The target is a redox-active protein from an unclassified Porphyromonas: MASTFFHNASNNWNCAQSVHKSQQELTGLTDDDIELIYRSKGGGRAEGGMCGAIYAASSLINAEHSAQLIETFRQRAGGLTCAELKGKYNRPCSALVDMAQEILLATQATLNEENR

We start from this antibody Fv, with a heavy chain (HC) and a light chain (LC): VH: QVQLVQSGGEVKKPGASVKVSCKASGYTFTYSAISWVRQAPGQGLEWMGWILVIDGKTNYEQKFQGRVTMTTDTSTGTAYMELRSLTSDDTAVYYCARSKFVYLSGLLIIIMDVWGQGTTVTVSS VL: DIQLTQSPDSLAVSLGERATINCKSSQSLLNSAAGLNGLAWYQQKPGQPPKLLIYWASRRESGVPDRFSGSGSGTDFTLTISSLQAEDVAVYYCQQYSSETFTFGGGTKVDIK

Predicted structure:
């Protein structure tokens, strides 16, 4: 579960980094790559104030499919921004991280079926 | 651990096609990109294209557009590159390479971190 | 298209001496979103496939000896082998990944003097 990396003792990673770490076998990014690229994408600092978890998940799939992935997250979580999700719906970050990972894995499974 | 094993060398006549296989192991194949690079005798490296395994999206170098097809078989963990209408200029060693990849501001970044052993294709009359 | 020009085409260096290889790009390789240059260096020993040495212009791949270092930004990049070893006899290639259409430099052959 991606939430196991959220604020872990070794790296103190944010939501975006936690999602990317959970997919490390997929991407081949090192821990240093995740630190360098995604440190600035947590805490509402991603473009438009987007939740870091869904921002990271959308970066792991091409643009053609990322819009649907983002929309699925918006429907399930009730919003896209940290302000909406934390302020309005009181969603814990660890739950958002795991939700983003779940939606990503489901999207990837659908793409694998279509590629067969 | 991570390994790419390519099919054996081939000798072809001009006008024929060749299909080179690249068997991946030691990692989750569906979550990678595969690039194909060739090297003519005594020459440098020439990038031919890449394929994203997850969705089958390809990007071919303009020189090969219309002559090359890159595919994957996810059930066997194998990538394929087919080059058609061969000429003697296509005599080369053909490499597959697995890529680290990341999208950054919509750009796909591919870094070839693991390479196959190469497949020699000889095109002669 | 981004063209990469390597210099020199070949060099001979005494064992234990420094080898310096240059790669010049026709366009900036700086990815402004990441603040990183999309440039890699590969080593190809005789009869072997290429091996990744350096990515993001200066990041050593795991298992690459400390004597290999990359530097530069924008259009001008350098691979340095600080103390050439016998096993470093190879051709070295730069490669850009700042666009989706990748290109390689022409290669630099490094030999022992």
């Amino acid at each position: 579960m991606a939430s196991t990396f959220f604020h872990n003792a070794s790296n103190n990673w944010n939501c975006a980094q936690s999602v990317h770490k959970s997919q490390q076998e997929l991407t081949g990014l090192t821990d240093d790559d995740i630190e360098l690229i995604y440190r600035s994408k947590g805490g509402g600092r991603a473009e438009g104030g987007m939740c870091g978890a869904i921002y990271a998940a959308s970066s792991l799939i091409n643009a053609e499919h990322s819009a649907q992935l983002i929309e699925t997250f918006r429907q399930r979580a009730g919003g896209l921004t940290c302000a909406e999700l934390k302020g309005k719906y009181n969603r814990p970050c660890s739950a958002l991280v795991d939700m983003a990972q779940e939606i990503l894995l489901a999207t990837q499974a659908t793409l694998n079926e279509e590629n067969r | 651990q991570v390994q790419l094993v390519q099919s054996g060398g081939e000798v072809k006549k001009p006008g024929a096609s060749v299909k080179v296989s690249c068997k991946a192991s030691g990692y989750t194949f569906t979550y990678s990109a595969i690039s194909w690079v060739r090297q003519a005798p005594g020459q440098g490296l020439e990038w031919m294209g890449w394929i994203l395994v997850i969705d089958g999206k390809t990007n071919y170098e303009q020189k090969f557009q219309g002559r090359v097809t890159m595919t994957t078989d996810t059930s066997t963990g194998t990538a394929y590159m087919e080059l058609r209408s061969l000429t003697s200029d296509d005599t080369a060693v053909y490499y597959c390479a697995r890529s680290k990849f990341v999208y950054l501001s919509g750009l796909l970044i591919i870094i070839m971190d693991v390479w196959g052993q190469g497949t020699t294709v000889t095109v002669s009359s | 298209d981004i063209q990469l020009t390597q210099s020199p085409d070949s060099l001979a260096v005494s064992l234990g001496e420094r080898a310096t290889i240059n790669c010049k790009s026709s366009q900036s390789l700086l990815n402004s979103a990441a603040g990183l240059n999309g440039l890699a260096w590969y080593q190809q020993k005789p009869g072997q496939p290429p091996k990744l040495l350096i990515y993001w212009a200066s990041r050593r791949e795991s298992g690459v000896p400390d004597r290999f270092s990359g530097s530069g930004s924008g259009t001008d990049f350098t691979l340095t082998i600080s103390s050439l070893q016998a096993e470093d006899v190879a051709v070295y290639y730069c490669q850009q990944y700042s666009s989706e259409t990748f290109t390689f430099g022409g290669g630099t052959k490094v030999d022992i003097k």

Residues are numbered sequentially along each chain, not by an antibody scheme. Every structure and effect here comes from computation, not experiment.

The site is largely helical. In CDR-H3, HC V102 rests against target L29 and Y38, HC Y103 against target S59, I61 and N62, and HC L104 against target I37. CDR-H1 meets target E25, L26 and Q108, while CDR-H2 reaches target N62, L111 and N115. The light chain covers target D33 and L36.

We compare each variant with the working design, the best one so far.

We begin with HC G56->D and HC L104->F. The glycine grazes target N115, and the leucine leans on target I37. Predicted affinity falls, and we keep the starting design. The variant has no reliable placement, so its contacts are unknown. Either the loss of glycine's flexibility or the bulkier ring could be responsible.

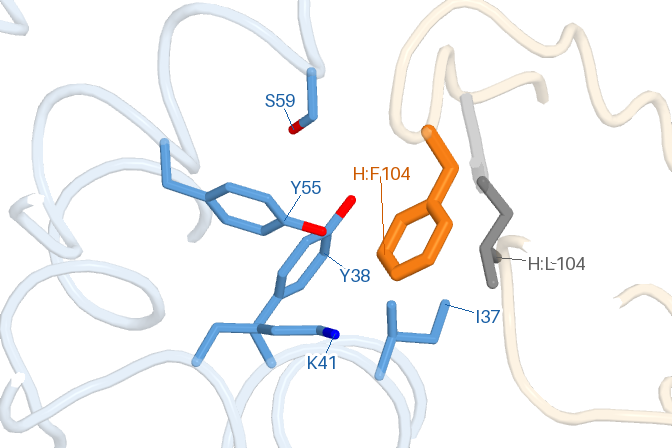
HC L104->F near target I37, Y38 and K41, with the old side chain gray, the new one orange and target residues blue. In every panel, a dashed line is a polar contact in that particular model; the text counts only contacts that most of the models share.

Next come HC Y31->F and HC D55->H. The tyrosine lies against target L26 and Q108, and the aspartate hydrogen-bonds to target N62. The pair is predicted to be deleterious, and the binding geometry becomes uncertain. Both changes alter hydrogen-bonding groups, which may matter beside these target amides.

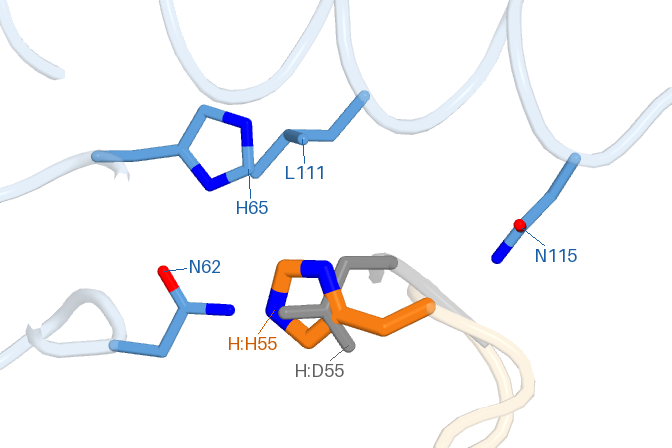
HC D55->H beside target N62, H65, L111 and N115.

Now consider HC Y103->W with HC L104->P, where the old residues cover target S59, I61, N62 and I37. The modelled interface deteriorates, leaving no trustworthy arrangement to inspect. A larger ring next to a backbone-restricting proline could distort the tip of CDR-H3.

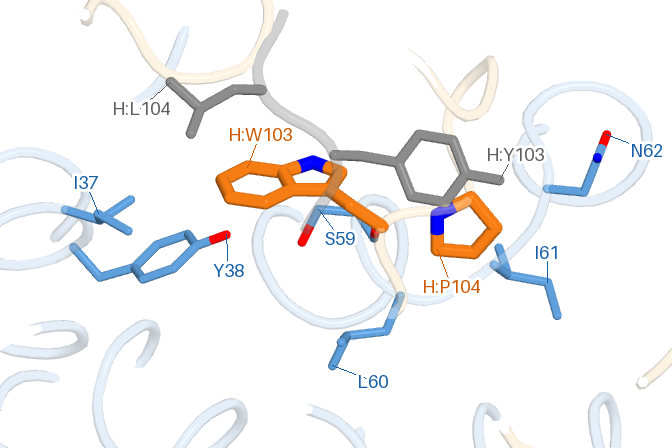
HC Y103->W and HC L104->P with target I37, Y38 and S59 through N62.

HC F101->S and LC W56->H replace two aromatics. The phenylalanine only brushes target T27, and the tryptophan has no lasting target contact. This variant is predicted to diminish binding and cannot be placed with confidence. Such sparse contacts don't explain the loss, though the rings might support the surrounding loops.

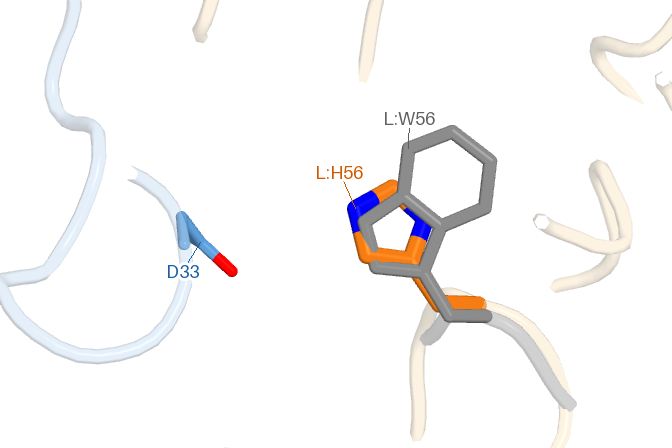
LC W56->H near target D33, with the variant laid onto the working design's pose.

What about HC G56->Y alone, at the glycine that skims target N115? Predicted affinity falls, and no clear binding mode emerges. Here the cost belongs to a single change. The CDR-H2 turn may need glycine's backbone freedom, or lack room for a side chain.

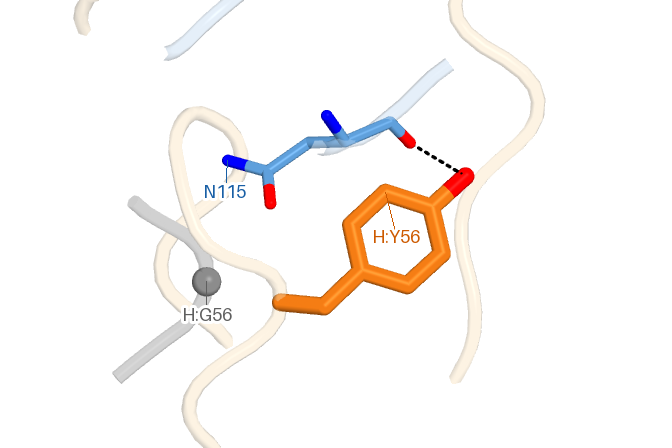
HC G56->Y next to target N115.

HC Y31->L replaces the ring against target L26 and Q108, while LC R59->K replaces an arginine salt-bridged to target D33. Together they are predicted to be neutral, and the working design stays. The leucine touches target E25 and L26, and the lysine pairs with target D32. HC F101 gains target L26 and HC V102 gains target S59, but HC I54 loses target L111. These exchanges plausibly cancel.

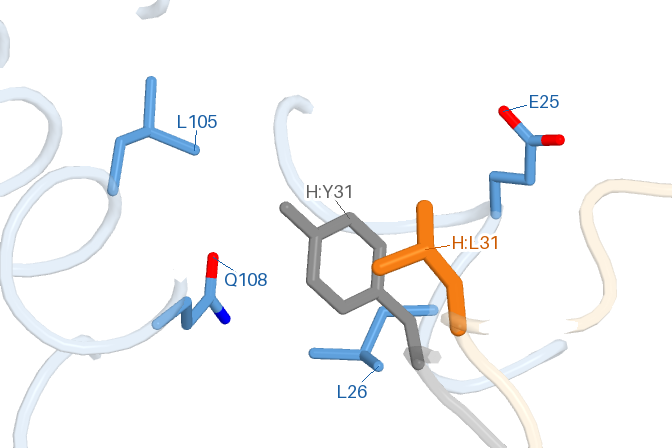
HC Y31->L among target E25, L26, L105 and Q108.

Take HC I54->S with LC Y55->R. The isoleucine contacts target L111 and hydrogen-bonds through its backbone to target N115, and the framework tyrosine sits against target D33. The modelled interface deteriorates, with no dependable pose. Arginine might seem suited to an aspartate, but any attraction apparently fails to offset replacing two packing side chains.

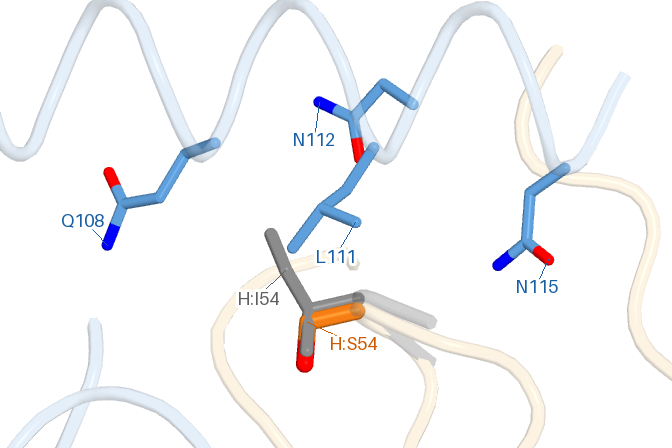
HC I54->S near target Q108, L111 and N115, with the variant laid onto the working design's pose.

HC I110->T changes a CDR-H3 residue with no persistent target contact. Predicted affinity is about unchanged, and we leave the change behind. The threonine also stays off the target. Elsewhere, HC K100 gains a hydrogen bond to the backbone of target G28 and HC F101 meets target L26, perhaps balancing HC I54's departure from target L111.

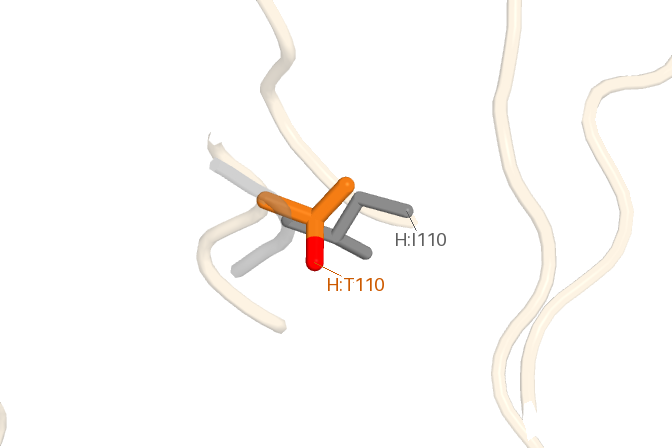
HC I110->T, with no target residue close enough to draw.

HC D55->Q alters the hydrogen-bond partner of target N62, and LC W56->G removes a ring with no regular target contact. The combination is predicted to be deleterious, and its placement is unresolved. Glutamine is longer and uncharged, while glycine could leave a cavity, so either might contribute.

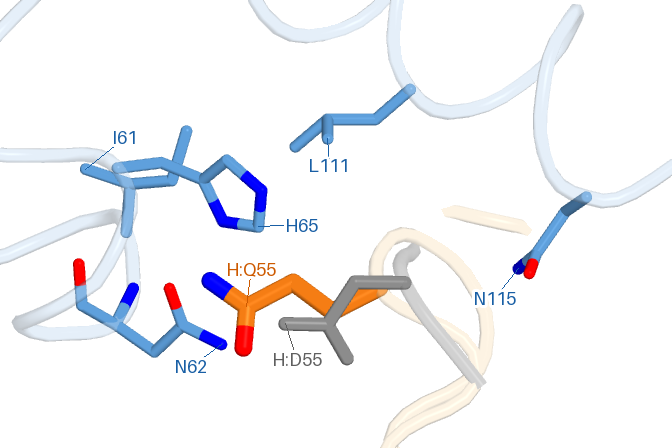
HC D55->Q near target I61, N62 and H65, with the variant laid onto the working design's pose.

Now we pair HC I54->V with HC K100->Y. The isoleucine adjoins target L111 and N115, and the lysine lightly touches target T27, G28 and D33. Predicted affinity falls, with no pose firm enough to interpret. Losing a positive charge near target D33 is one possible cause, and shortening the isoleucine is another.

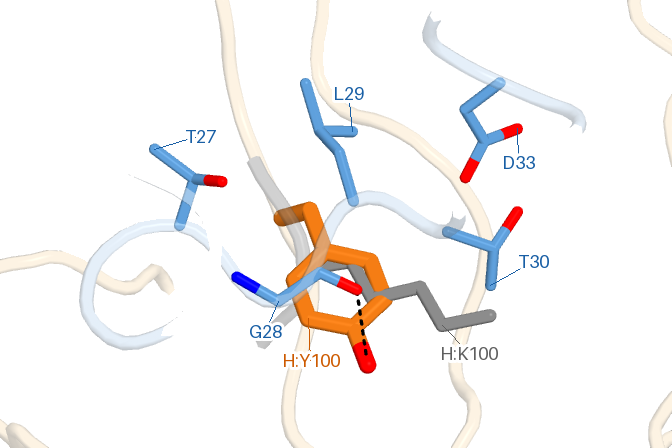
HC K100->Y beside target T27 through T30 and D33.

HC D55->Y and HC Y103->D exchange residue types around target N62, which the aspartate hydrogen-bonds and the tyrosine covers along with target S59 and I61. The swap is predicted to diminish binding. The new contacts are uncertain, but a carboxylate seems a poor substitute for a ring against nonpolar target I61.

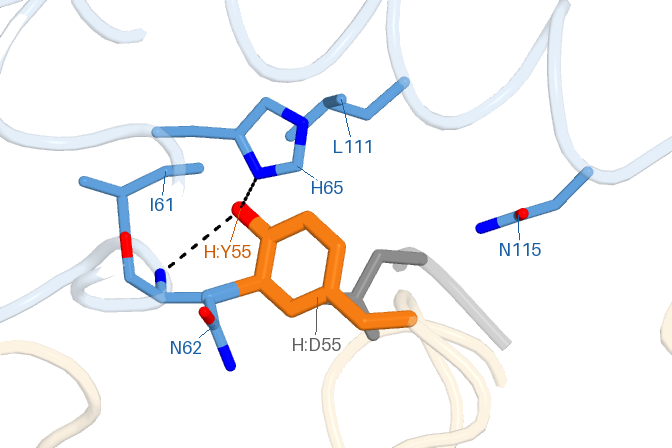
HC D55->Y with target I61, N62, H65 and N115.

HC S32->D and HC G56->R put charges where small residues just reach target L26 and N115, respectively. The modelled interface deteriorates, and the antibody finds no convincing position. This fits a preference for glycine at HC 56, although aspartate beside a leucine could also cost something.

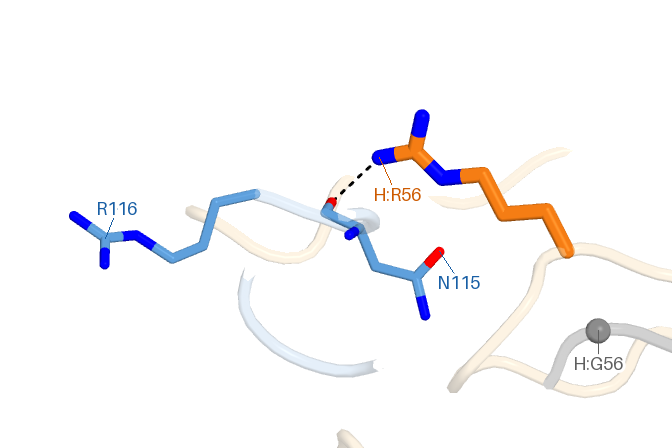
HC G56->R near target N115 and R116.

HC I111->G removes a side chain near the base of CDR-H3 that makes no sustained target contact. Predicted affinity rises sharply, and this becomes the working design. The glycine makes no steady contact either. However, HC Y103 now reaches target L60 and LC Y55 hydrogen-bonds to target T30, while HC I54 loses target L111 and HC D55 loses its bond to target N62. The benefit is presumably indirect, with glycine letting the loop settle differently.

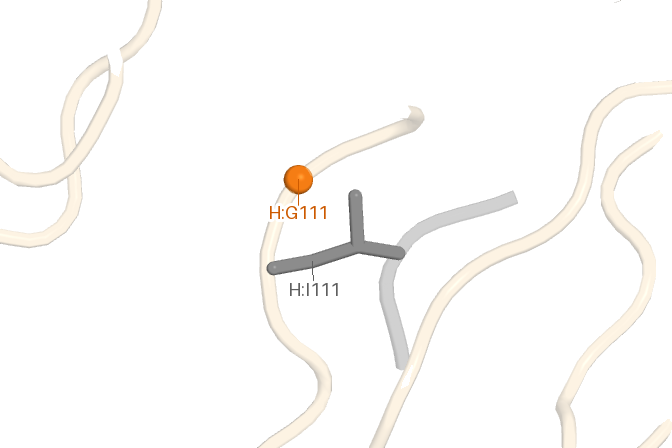
HC I111->G, with no target residue within drawing distance.

On that background come HC V53->L and LC R59->N. The valine now has no stable target contact, while the arginine forms a salt bridge with target D32 and lies against target L36. The pair is predicted to be beneficial, and both carry forward. The leucine stays off the target, and the asparagine keeps target L36 without the bridge. HC T30 gains packing against target L26, and HC Y31 bonds to that residue backbone to backbone. Meanwhile HC T28 loses target L26, HC V102 loosens from target L29, and LC Y55 loses its bond to target T30. A reseated CDR-H1 may explain the gain, but we cannot credit either change alone.

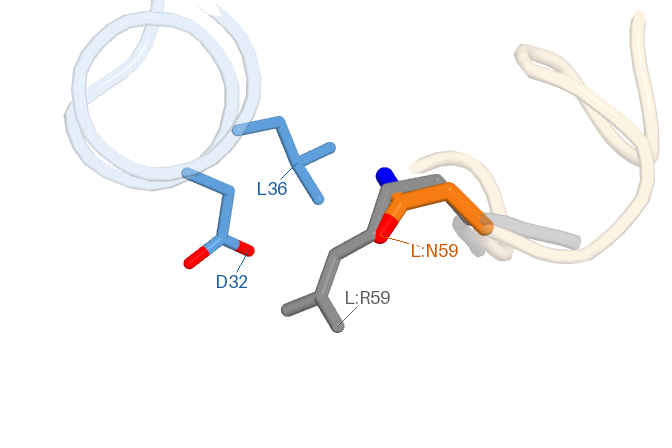
LC R59->N beside target D32 and L36.

Next are HC V102->P and LC A34->S. The valine makes glancing contact with target H20, L29, Y38, S59 and L60, and the alanine with target L36. Predicted affinity falls steeply, no credible pose remains, and neither change is kept. Proline may bend CDR-H3 unfavorably in the middle of the site, though the serine's part is not isolated.

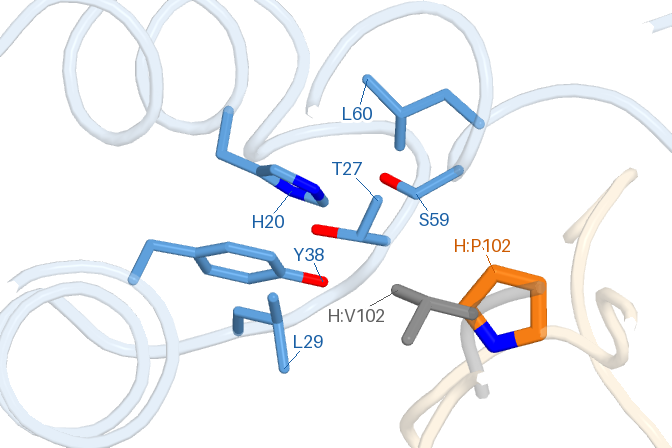
HC V102->P among target H20, L29, Y38, S59 and L60.

HC S105->P and LC S98->F replace two serines, neither in consistent contact with the target. The modelled interface improves, and both join the working design. The proline nestles against target Y38 and K41, while the phenylalanine makes no steady contact. HC L104 gains a backbone hydrogen bond to target Y38 and packing against target S58 and S59, and LC N59 leaves target L36. Proline may hold this part of the loop in a useful shape, although an indirect effect of the phenylalanine remains possible.

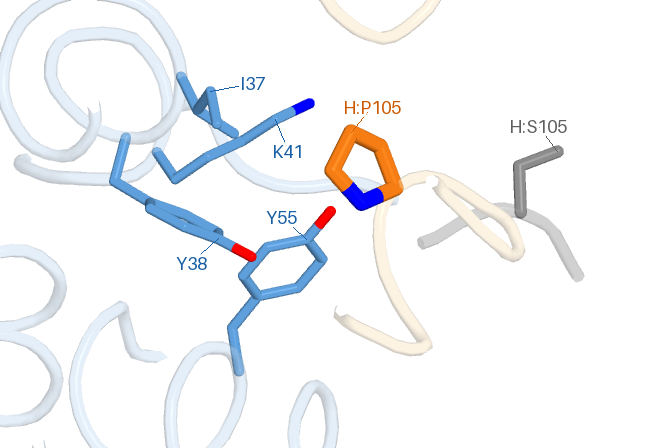
HC S105->P near target I37, Y38, K41 and Y55, with the old binder laid onto the new pose.

Now consider HC Y31->I. The tyrosine lies against target L26, T27 and L60, shares a backbone hydrogen bond with target L26, and bonds to target Q108 and the backbone of target L60. The change is predicted to diminish binding, so tyrosine stays. Isoleucine keeps the packing partners but loses the hydrogen bonds. Although HC V102 gains target Y38, HC Y27 loses its bond to target E25, and HC F29 leaves target L26 and T27. Tyrosine probably anchors CDR-H1 in this pose. It lacked these bonds in the starting design, which may be why leucine was tolerated in the earlier pair.

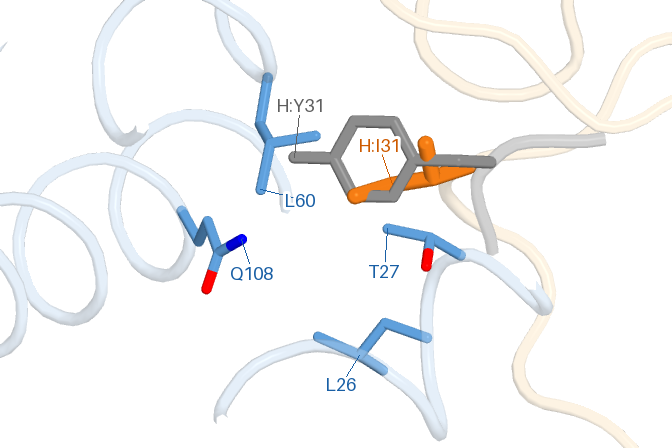
HC Y31->I with target L26, T27, L60 and Q108.

The best design overall carries HC V53->L, HC S105->P, HC I111->G, LC R59->N and LC S98->F. Its interface is confidently modelled, and its predicted binding is far better than at the start.

Here is its sequence: VH: QVQLVQSGGEVKKPGASVKVSCKASGYTFTYSAISWVRQAPGQGLEWMGWILLIDGKTNYEQKFQGRVTMTTDTSTGTAYMELRSLTSDDTAVYYCARSKFVYLPGLLIIGMDVWGQGTTVTVSS VL: DIQLTQSPDSLAVSLGERATINCKSSQSLLNSAAGLNGLAWYQQKPGQPPKLLIYWASNRESGVPDRFSGSGSGTDFTLTISSLQAEDVAVYYCQQYFSETFTFGGGTKVDIK

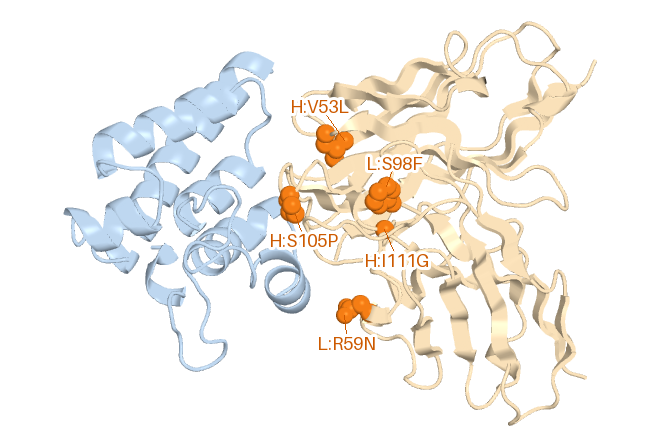
The whole final complex, with the target pale blue, the binder pale orange and side chains that differ from the start as orange spheres.

So what does this target want? The predictions favor an aromatic CDR-H1 along target E25 through G28. HC Y27, F29, T30 and Y31 supply the packing, and the HC Y31 hydroxyl can reach target Q108 and the backbone of target L60. In CDR-H3, they favor a positive HC K100 beside target D33, an aromatic HC Y103 across target S59 through N62, an aliphatic HC L104 against target Y55, S58 and S59, and a compact HC P105 against target Y38 and K41. Behind these sits glycine at HC 111, the only gain traced to a single change.

Around the edge, the backbones of HC I54 and LC A33 bond to target N115 and K41, respectively. LC Y55 hydrogen-bonds to target D33, while the nonpolar LC L36 and W56 cover target L36 and I37.

The predictions argue against a large side chain at HC 56 and against giving up HC Y31's hydrogen bonds once they form. More tentatively, since these changes come in pairs, they disfavor proline at HC 102 or 104 and replacing HC I54, D55, K100 or Y103, or LC Y55 or W56. Above all, they appear to favor loop shapes that bring both side chains and backbone against the target.